Biochemist: The target is a sulfhydryl oxidase from pithoviruses: MCDPISTDPKKFGCGVWFSIHMLARNCKKDSDEDNFISFMNMISQTIPCKRCREHCVRFMETHKMENFKGLIDNFGNRIGLFKWSVSIHNSVNLRLGKPLVNMSDAYMIYDADIMCQDKCGTD

The starting design is a 74-residue minibinder: SKEEKIEKLVQKIAGALSWIKLILSKYVEKKAKESDGDEEVVKEAKKKAKKMMKYFIKQFLEMLKKFIEKVKKQ

The two are predicted to dock like this:
Amino acid sequence: MCDPISTDPKKFGCGVWFSIHMLARNCKKDSDEDNFISFMNMISQTIPCKRCREHCVRFMETHKMENFKGLIDNFGNRIGLFKWSVSIHNSVNLRLGKPLVNMSDAYMIYDADIMCQDKCGTD
Amino acid sequence: SKEEKIEKLVQKIAGALSWIKLILSKYVEKKAKESDGDEEVVKEAKKKAKKMMKYFIKQFLEMLKKFIEKVKKQ
């Protein structure tokens, strides 16, 4: 079970990534994207683990979320911030030696219209 | 079963909202600490946190509503 105040990255992770990916995947308009960016800035200021916080800040400085706003796929979905969210997740997983998240699989998993595959209750 | 899938999503959303609430609370605490408890800084941080919490509750309830509708259809 996720512990949102834990300094252990492995315990902190599952509720965090669900929240981040679901919010990013389901941005429908500019205000959704602005709210996601504001939330990520708050996360970057509040992560208990100093190393994790510094990693997040560095990633955000080199991968400006503002550059990912308004990027539309062939189906009209705003995909830019979702791709960003998978990228930061994978930067953390690489540092932790965890398996990388496949972009296509994540895109399907976190679609609010089709979410909750067989693994929906694996917390 | 359809009921089990809905229950699992409700639990994930509840956990996500609980985590978001803690992050927003930590944000307010951080702003208070940085400003030595300046009343206007703390008030603005609380206002921003409350607005974001309301927004996220709305977003996750809309997601849950859509999921329930799809599960009931097939």

Where do they meet?

Structural biologist: All structures and binding outcomes here come from computation rather than measurement. Two binder helices lie across a largely helical, hydrophobic site. From the first, W19, I20, I23, L24 and Y27 cover the region around target F39, M42 and I43. The second runs past target D32 and L23 toward the loop carrying D113 and M115. Each step is compared with the incumbent, the best design so far.

Biochemist: Is K8R with M63R an upgrade for binding?

Structural biologist: No, it's a predicted sideways move, so the starting design stays. On the first helix, R8 forms a salt bridge with target D118, where lysine had no steady partner. On the second, R63 keeps methionine's contacts with target M22 and A112 and hydrogen-bonds to N26 and the Y110 backbone. The cost of shedding water may offset these bonds.

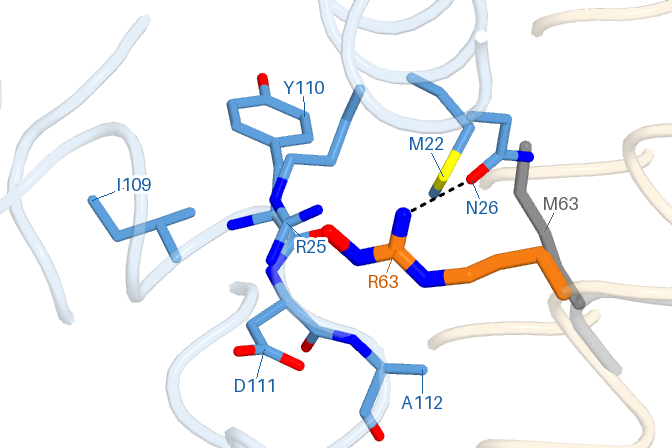
M63R near target M22, N26, Y110 and A112, with the old side chain gray, the new one orange and target residues blue. In every panel, a dashed line is a polar contact in that particular model; the text counts only contacts that most of the models share.

Biochemist: Judge I23F: does binding drop?

Structural biologist: Yes, it's predicted to drop. Isoleucine rests against target F39 and I43. The ring keeps I43 but leaves F39 for V16, T46 and P48, while binder W19 loses target S19, F39 and I43. The extra bulk probably displaces the tryptophan.

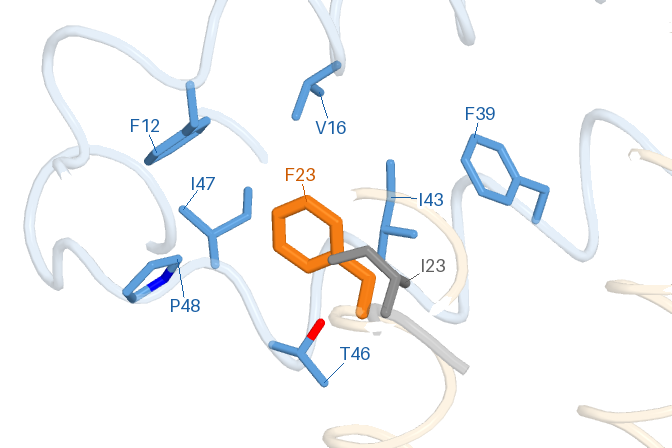
I23F with target V16, F39, I43, T46 and P48.

Biochemist: Is the I23V variant a weaker or stronger partner?

Structural biologist: Stronger, the prediction suggests, and it becomes the incumbent. Valine retains target F39 and I43 and adds M42. Being one carbon shorter, it may let the helix settle closer.

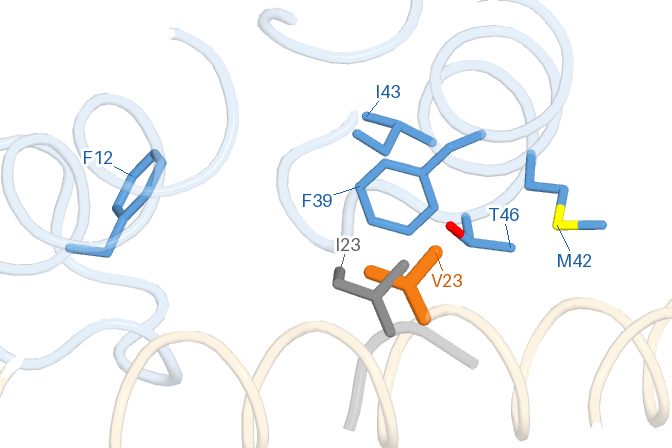
I23V beside target F39, M42 and I43.

Biochemist: Does I13L strengthen or weaken the complex?

Structural biologist: Weakens it, in the model. Isoleucine on the first helix only grazes target F18. Leucine engages it properly, but binder F67 loses target M115, so a local gain may disturb packing nearby.

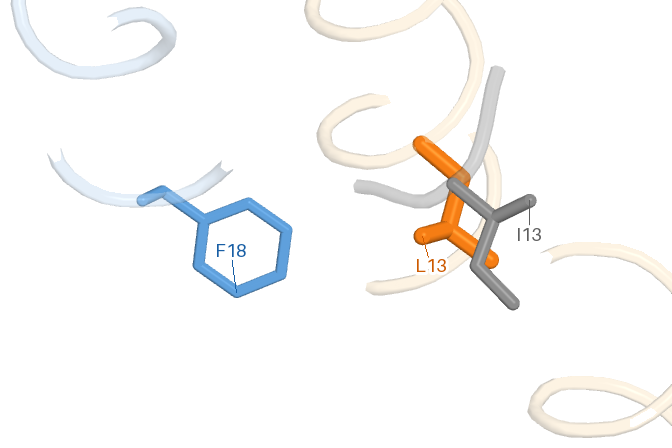
I13L next to target F18.

Biochemist: Is I20V with M63Q an upgrade?

Structural biologist: No, a predicted downgrade. V20 still meets target F39, and Q63 hydrogen-bonds to target N26 but gives up A112. Binder V23 also loses target F39, and binder F60 loses target L23. Thinner hydrophobic packing could explain it, though either replacement might be responsible.

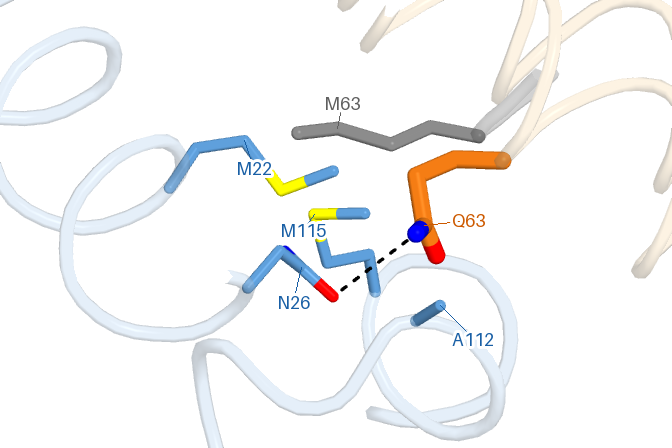
M63Q among target M22, N26, A112 and M115.

Biochemist: With V23K, does binding drop?

Structural biologist: Yes, the computed drop is large. Lysine keeps target I43 but abandons F39 and M42, hydrogen-bonding to T46 instead. A charged tip is presumably a poor substitute for valine on this oily patch.

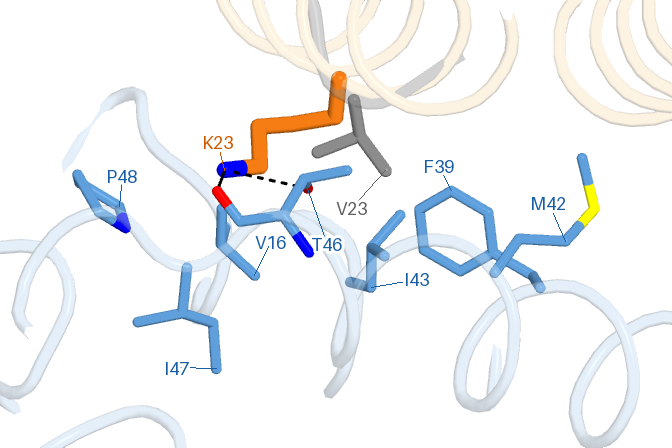
V23K with target F39, M42, I43 and T46.

Biochemist: Does L24H make a weaker or stronger partner?

Structural biologist: Much weaker, by prediction. In the incumbent, leucine spans target F39 and M42; histidine holds only M42, and binder W19 loses target I20. The flat, polar ring seems unable to fill leucine's place.

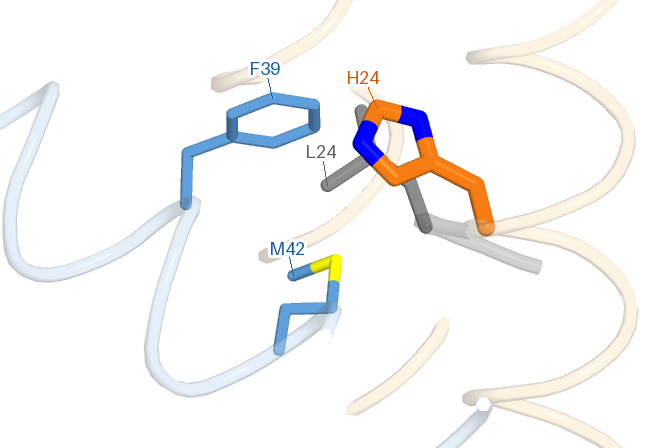
L24H beside target F39 and M42.

Biochemist: Do Y27R and K30M together strengthen or weaken the complex?

Structural biologist: They're predicted to weaken it greatly. Farther along the first helix, R27 touches target M42, as tyrosine does, and adds a hydrogen bond to Q45. M30 keeps lysine's contact with target Q45. Those contacts don't explain the loss, although the aromatic ring is gone.

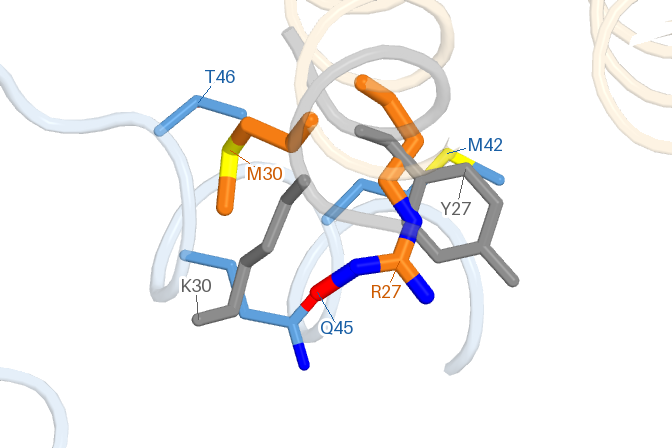
Y27R and K30M near target M42, Q45 and T46.

Biochemist: Is K12L with I20V an upgrade?

Structural biologist: No, a large predicted downgrade. Binder K12 lies against target F18 and hydrogen-bonds to the C120 backbone; leucine keeps F18 and adds C14, but cannot make that bond. V20 retains target F39, yet binder W19 again loses target I20, and F60 loses target L23. The replacements' effects can't be separated.

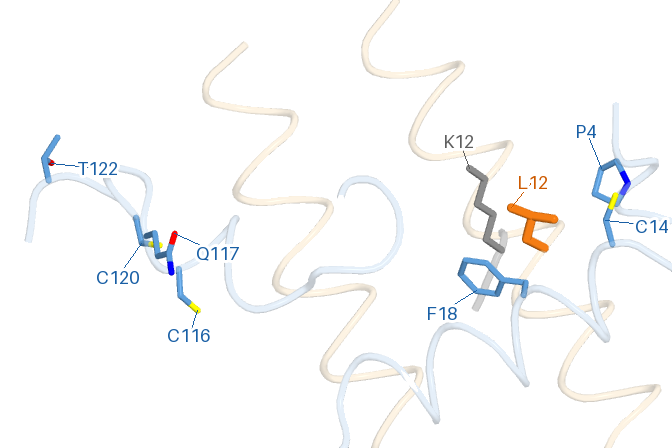
K12L with target C14, F18 and C120.

Biochemist: Judge Y27R alone: does binding drop?

Structural biologist: Yes, steeply, in the prediction. Arginine hydrogen-bonds to target Q45 but leaves M42, and binder V23 loses target F39 and I43. So arginine is enough to do the damage without K30M. Aromatic rings pair well with methionine, and tyrosine's may steady this end of the helix.

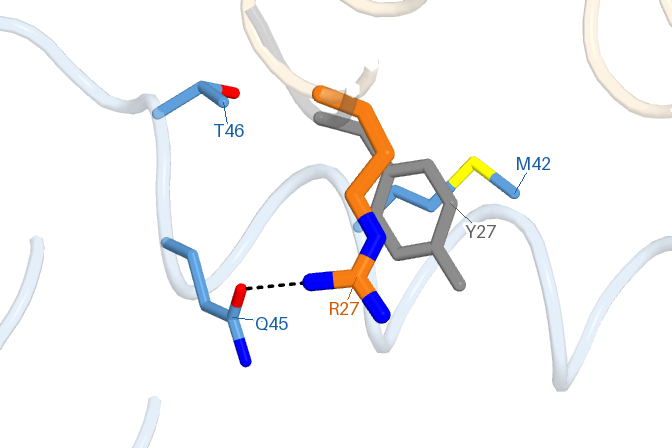
Y27R near target M42, Q45 and T46.

Biochemist: Is the variant with K12E and Y55W weaker or stronger?

Structural biologist: Weaker, it appears from the model. Binder E12 keeps target F18 but loses C120. On the second helix, W55 preserves tyrosine's hydrogen bond to target D32 and adds L23 and F36. Glutamate may sit poorly near the target's acidic loop, but neither replacement is isolated.

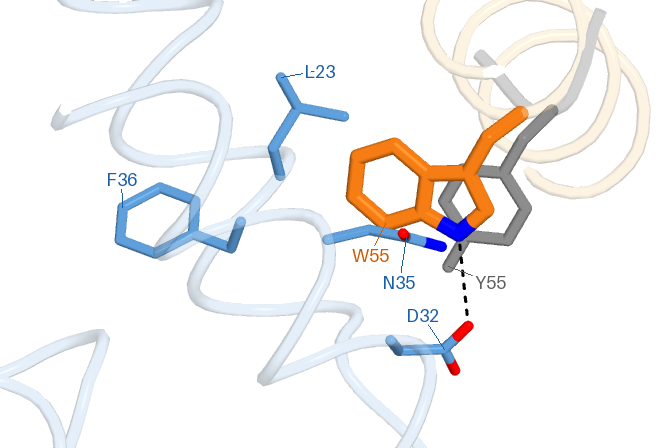
Y55W among target L23, D32, N35 and F36.

Biochemist: Does V23F with Y55H strengthen or weaken the complex?

Structural biologist: Weakens it, as computed. H55 preserves tyrosine's contacts with target D32 and N35, though binder K58 now sits near the like charge of target K29. F23 leaves target F39 and M42 for F12, V16, T46 and I47. That echoes I23F, making the ring the likelier cause.

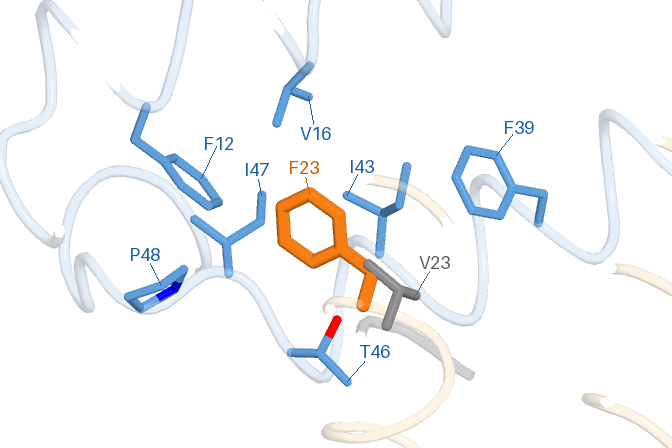
V23F with target F12, V16, F39, I43 and I47.

Biochemist: Is Y27R with F67D an upgrade?

Structural biologist: No, it's a large predicted downgrade, and the binder's placement is too uncertain to describe new contacts. In the incumbent, Y27 covers target M42 and F67 covers M115. Both rings give way to charges, but Y27R already fares badly alone, so aspartate's share is unknown.

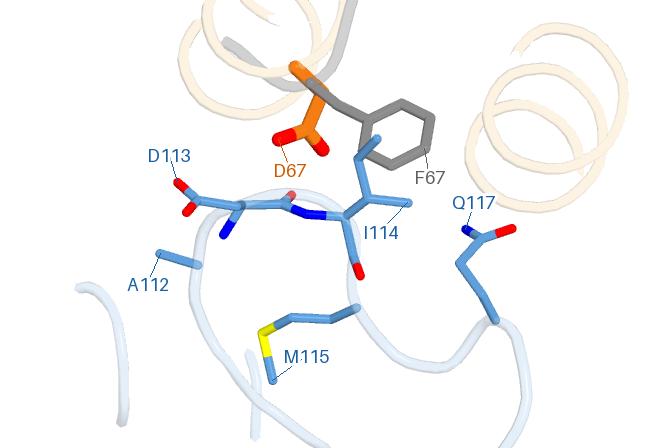
F67D by target D113, I114 and M115.

Biochemist: With V23A, does binding drop?

Structural biologist: Yes, the model has it dropping. Alanine reaches target I43 but falls short of F39 and M42. Valine seems large enough to fill this space without crowding it.

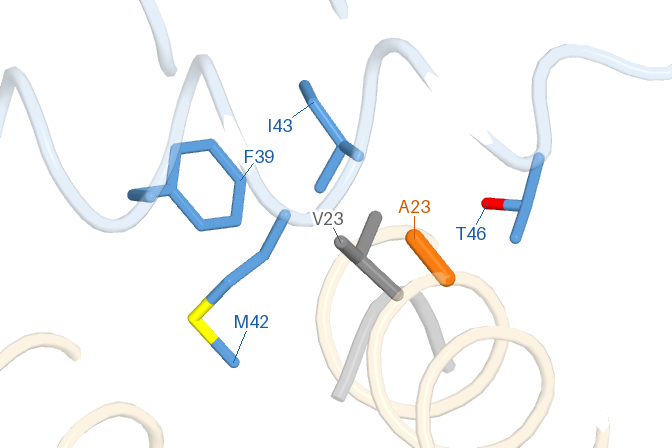
V23A beside target F39, M42 and I43.

Biochemist: Is the I20L variant weaker or stronger?

Structural biologist: Far weaker, the prediction says. Leucine still touches target F39, but binder L9, A16 and W19 lose target M115, F18 and I20, respectively. Moving the side chain's branch point may shift the helix. Since both valine variants also fell, isoleucine's length and shape could each matter.

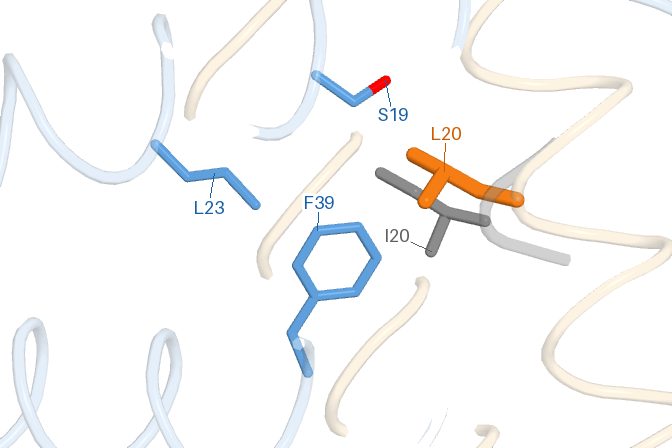
I20L with target S19, L23 and F39.

Biochemist: Does L9A with K30E strengthen or weaken the complex?

Structural biologist: Strengthens it, in the prediction, and both replacements join the incumbent. A9 keeps leucine's contact with target M115 and adds a backbone-to-backbone hydrogen bond to it, while binder K5 and K8 reach target C116. E30 only brushes target Q45, which lysine lay against. Alanine may let the loop approach, though the credit can't be divided.

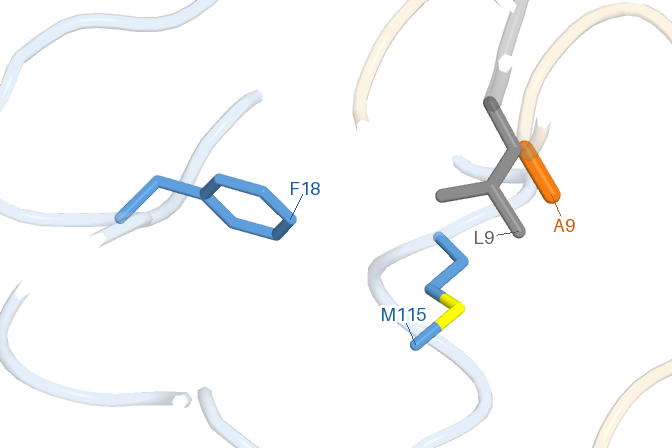
L9A near target F18 and M115.

Biochemist: Is E30S with F67R an upgrade?

Structural biologist: No, the computed move is sideways, and the incumbent stays. Serine, like glutamate, hardly meets target Q45. R67 keeps phenylalanine's contact with target M115, exchanges C116 for I114, and hydrogen-bonds to the D113 backbone. Binder A9 loses its backbone bond, so gains and losses may cancel.

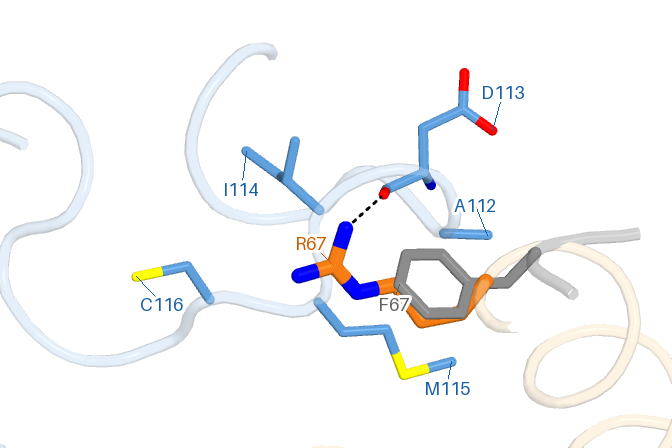
F67R alongside target D113, I114, M115 and C116.

Biochemist: Judge K12S with Y27W: does binding drop?

Structural biologist: No, it's predicted to climb, and both are kept. Binder S12 touches only target F18, giving up lysine's hydrogen bonds to the backbone of I114, Q117 and K119. Binder A9 loses its backbone bond, while K5 gains one to target Q117. W27 keeps tyrosine's contact with target M42 and adds packing and a hydrogen bond with Q45. Combining a ring with a hydrogen-bond donor plausibly helps, but serine may contribute too.

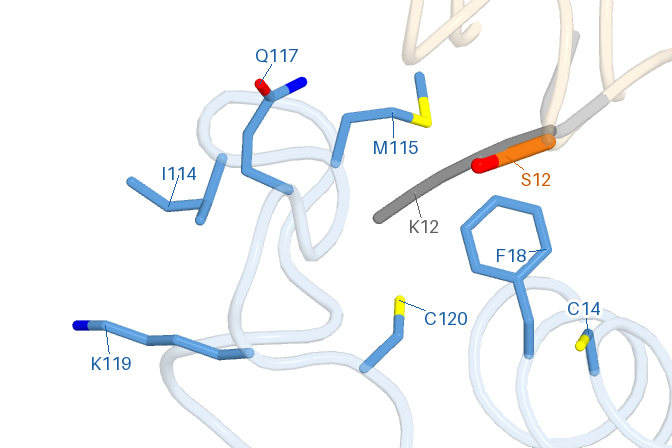
K12S with target F18, I114, Q117 and K119.

Biochemist: Which design is best overall?

Structural biologist: That one, carrying L9A, K12S, I23V, Y27W and K30E. It has a confidently modelled interface and far better predicted binding than the start: SKEEKIEKAVQSIAGALSWIKLVLSKWVEEKAKESDGDEEVVKEAKKKAKKMMKYFIKQFLEMLKKFIEKVKKQ

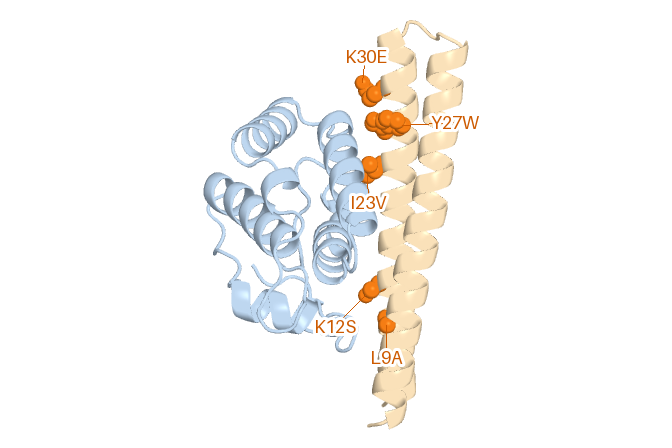
The final complex, with the target pale blue, the binder pale orange and side chains that differ from the start as orange spheres.

Biochemist: So what does this target want from a binder?

Structural biologist: The predictions favor closely fitted hydrophobic side chains over target F39, M42 and I43: on the binder, isoleucine at 20, valine at 23, leucine at 24 and an aromatic ring at 27. Binder W19, M52, F56 and F60 extend that surface, though none is varied here, and Y55 hydrogen-bonds to target D32.

Near target F18 and M115, the predictions favor small residues at binder 9 and 12, with the caveat that each arrived alongside another replacement. Binder 30, 63 and 67 look more tolerant, the latter two accommodating arginine in paired changes.

They argue against phenylalanine, alanine or lysine at binder 23, leucine at 13 or 20, histidine at 24 and arginine at 27. Above all, avoid giving up the fit around target F39 and M42 to gain a hydrogen bond at its edge.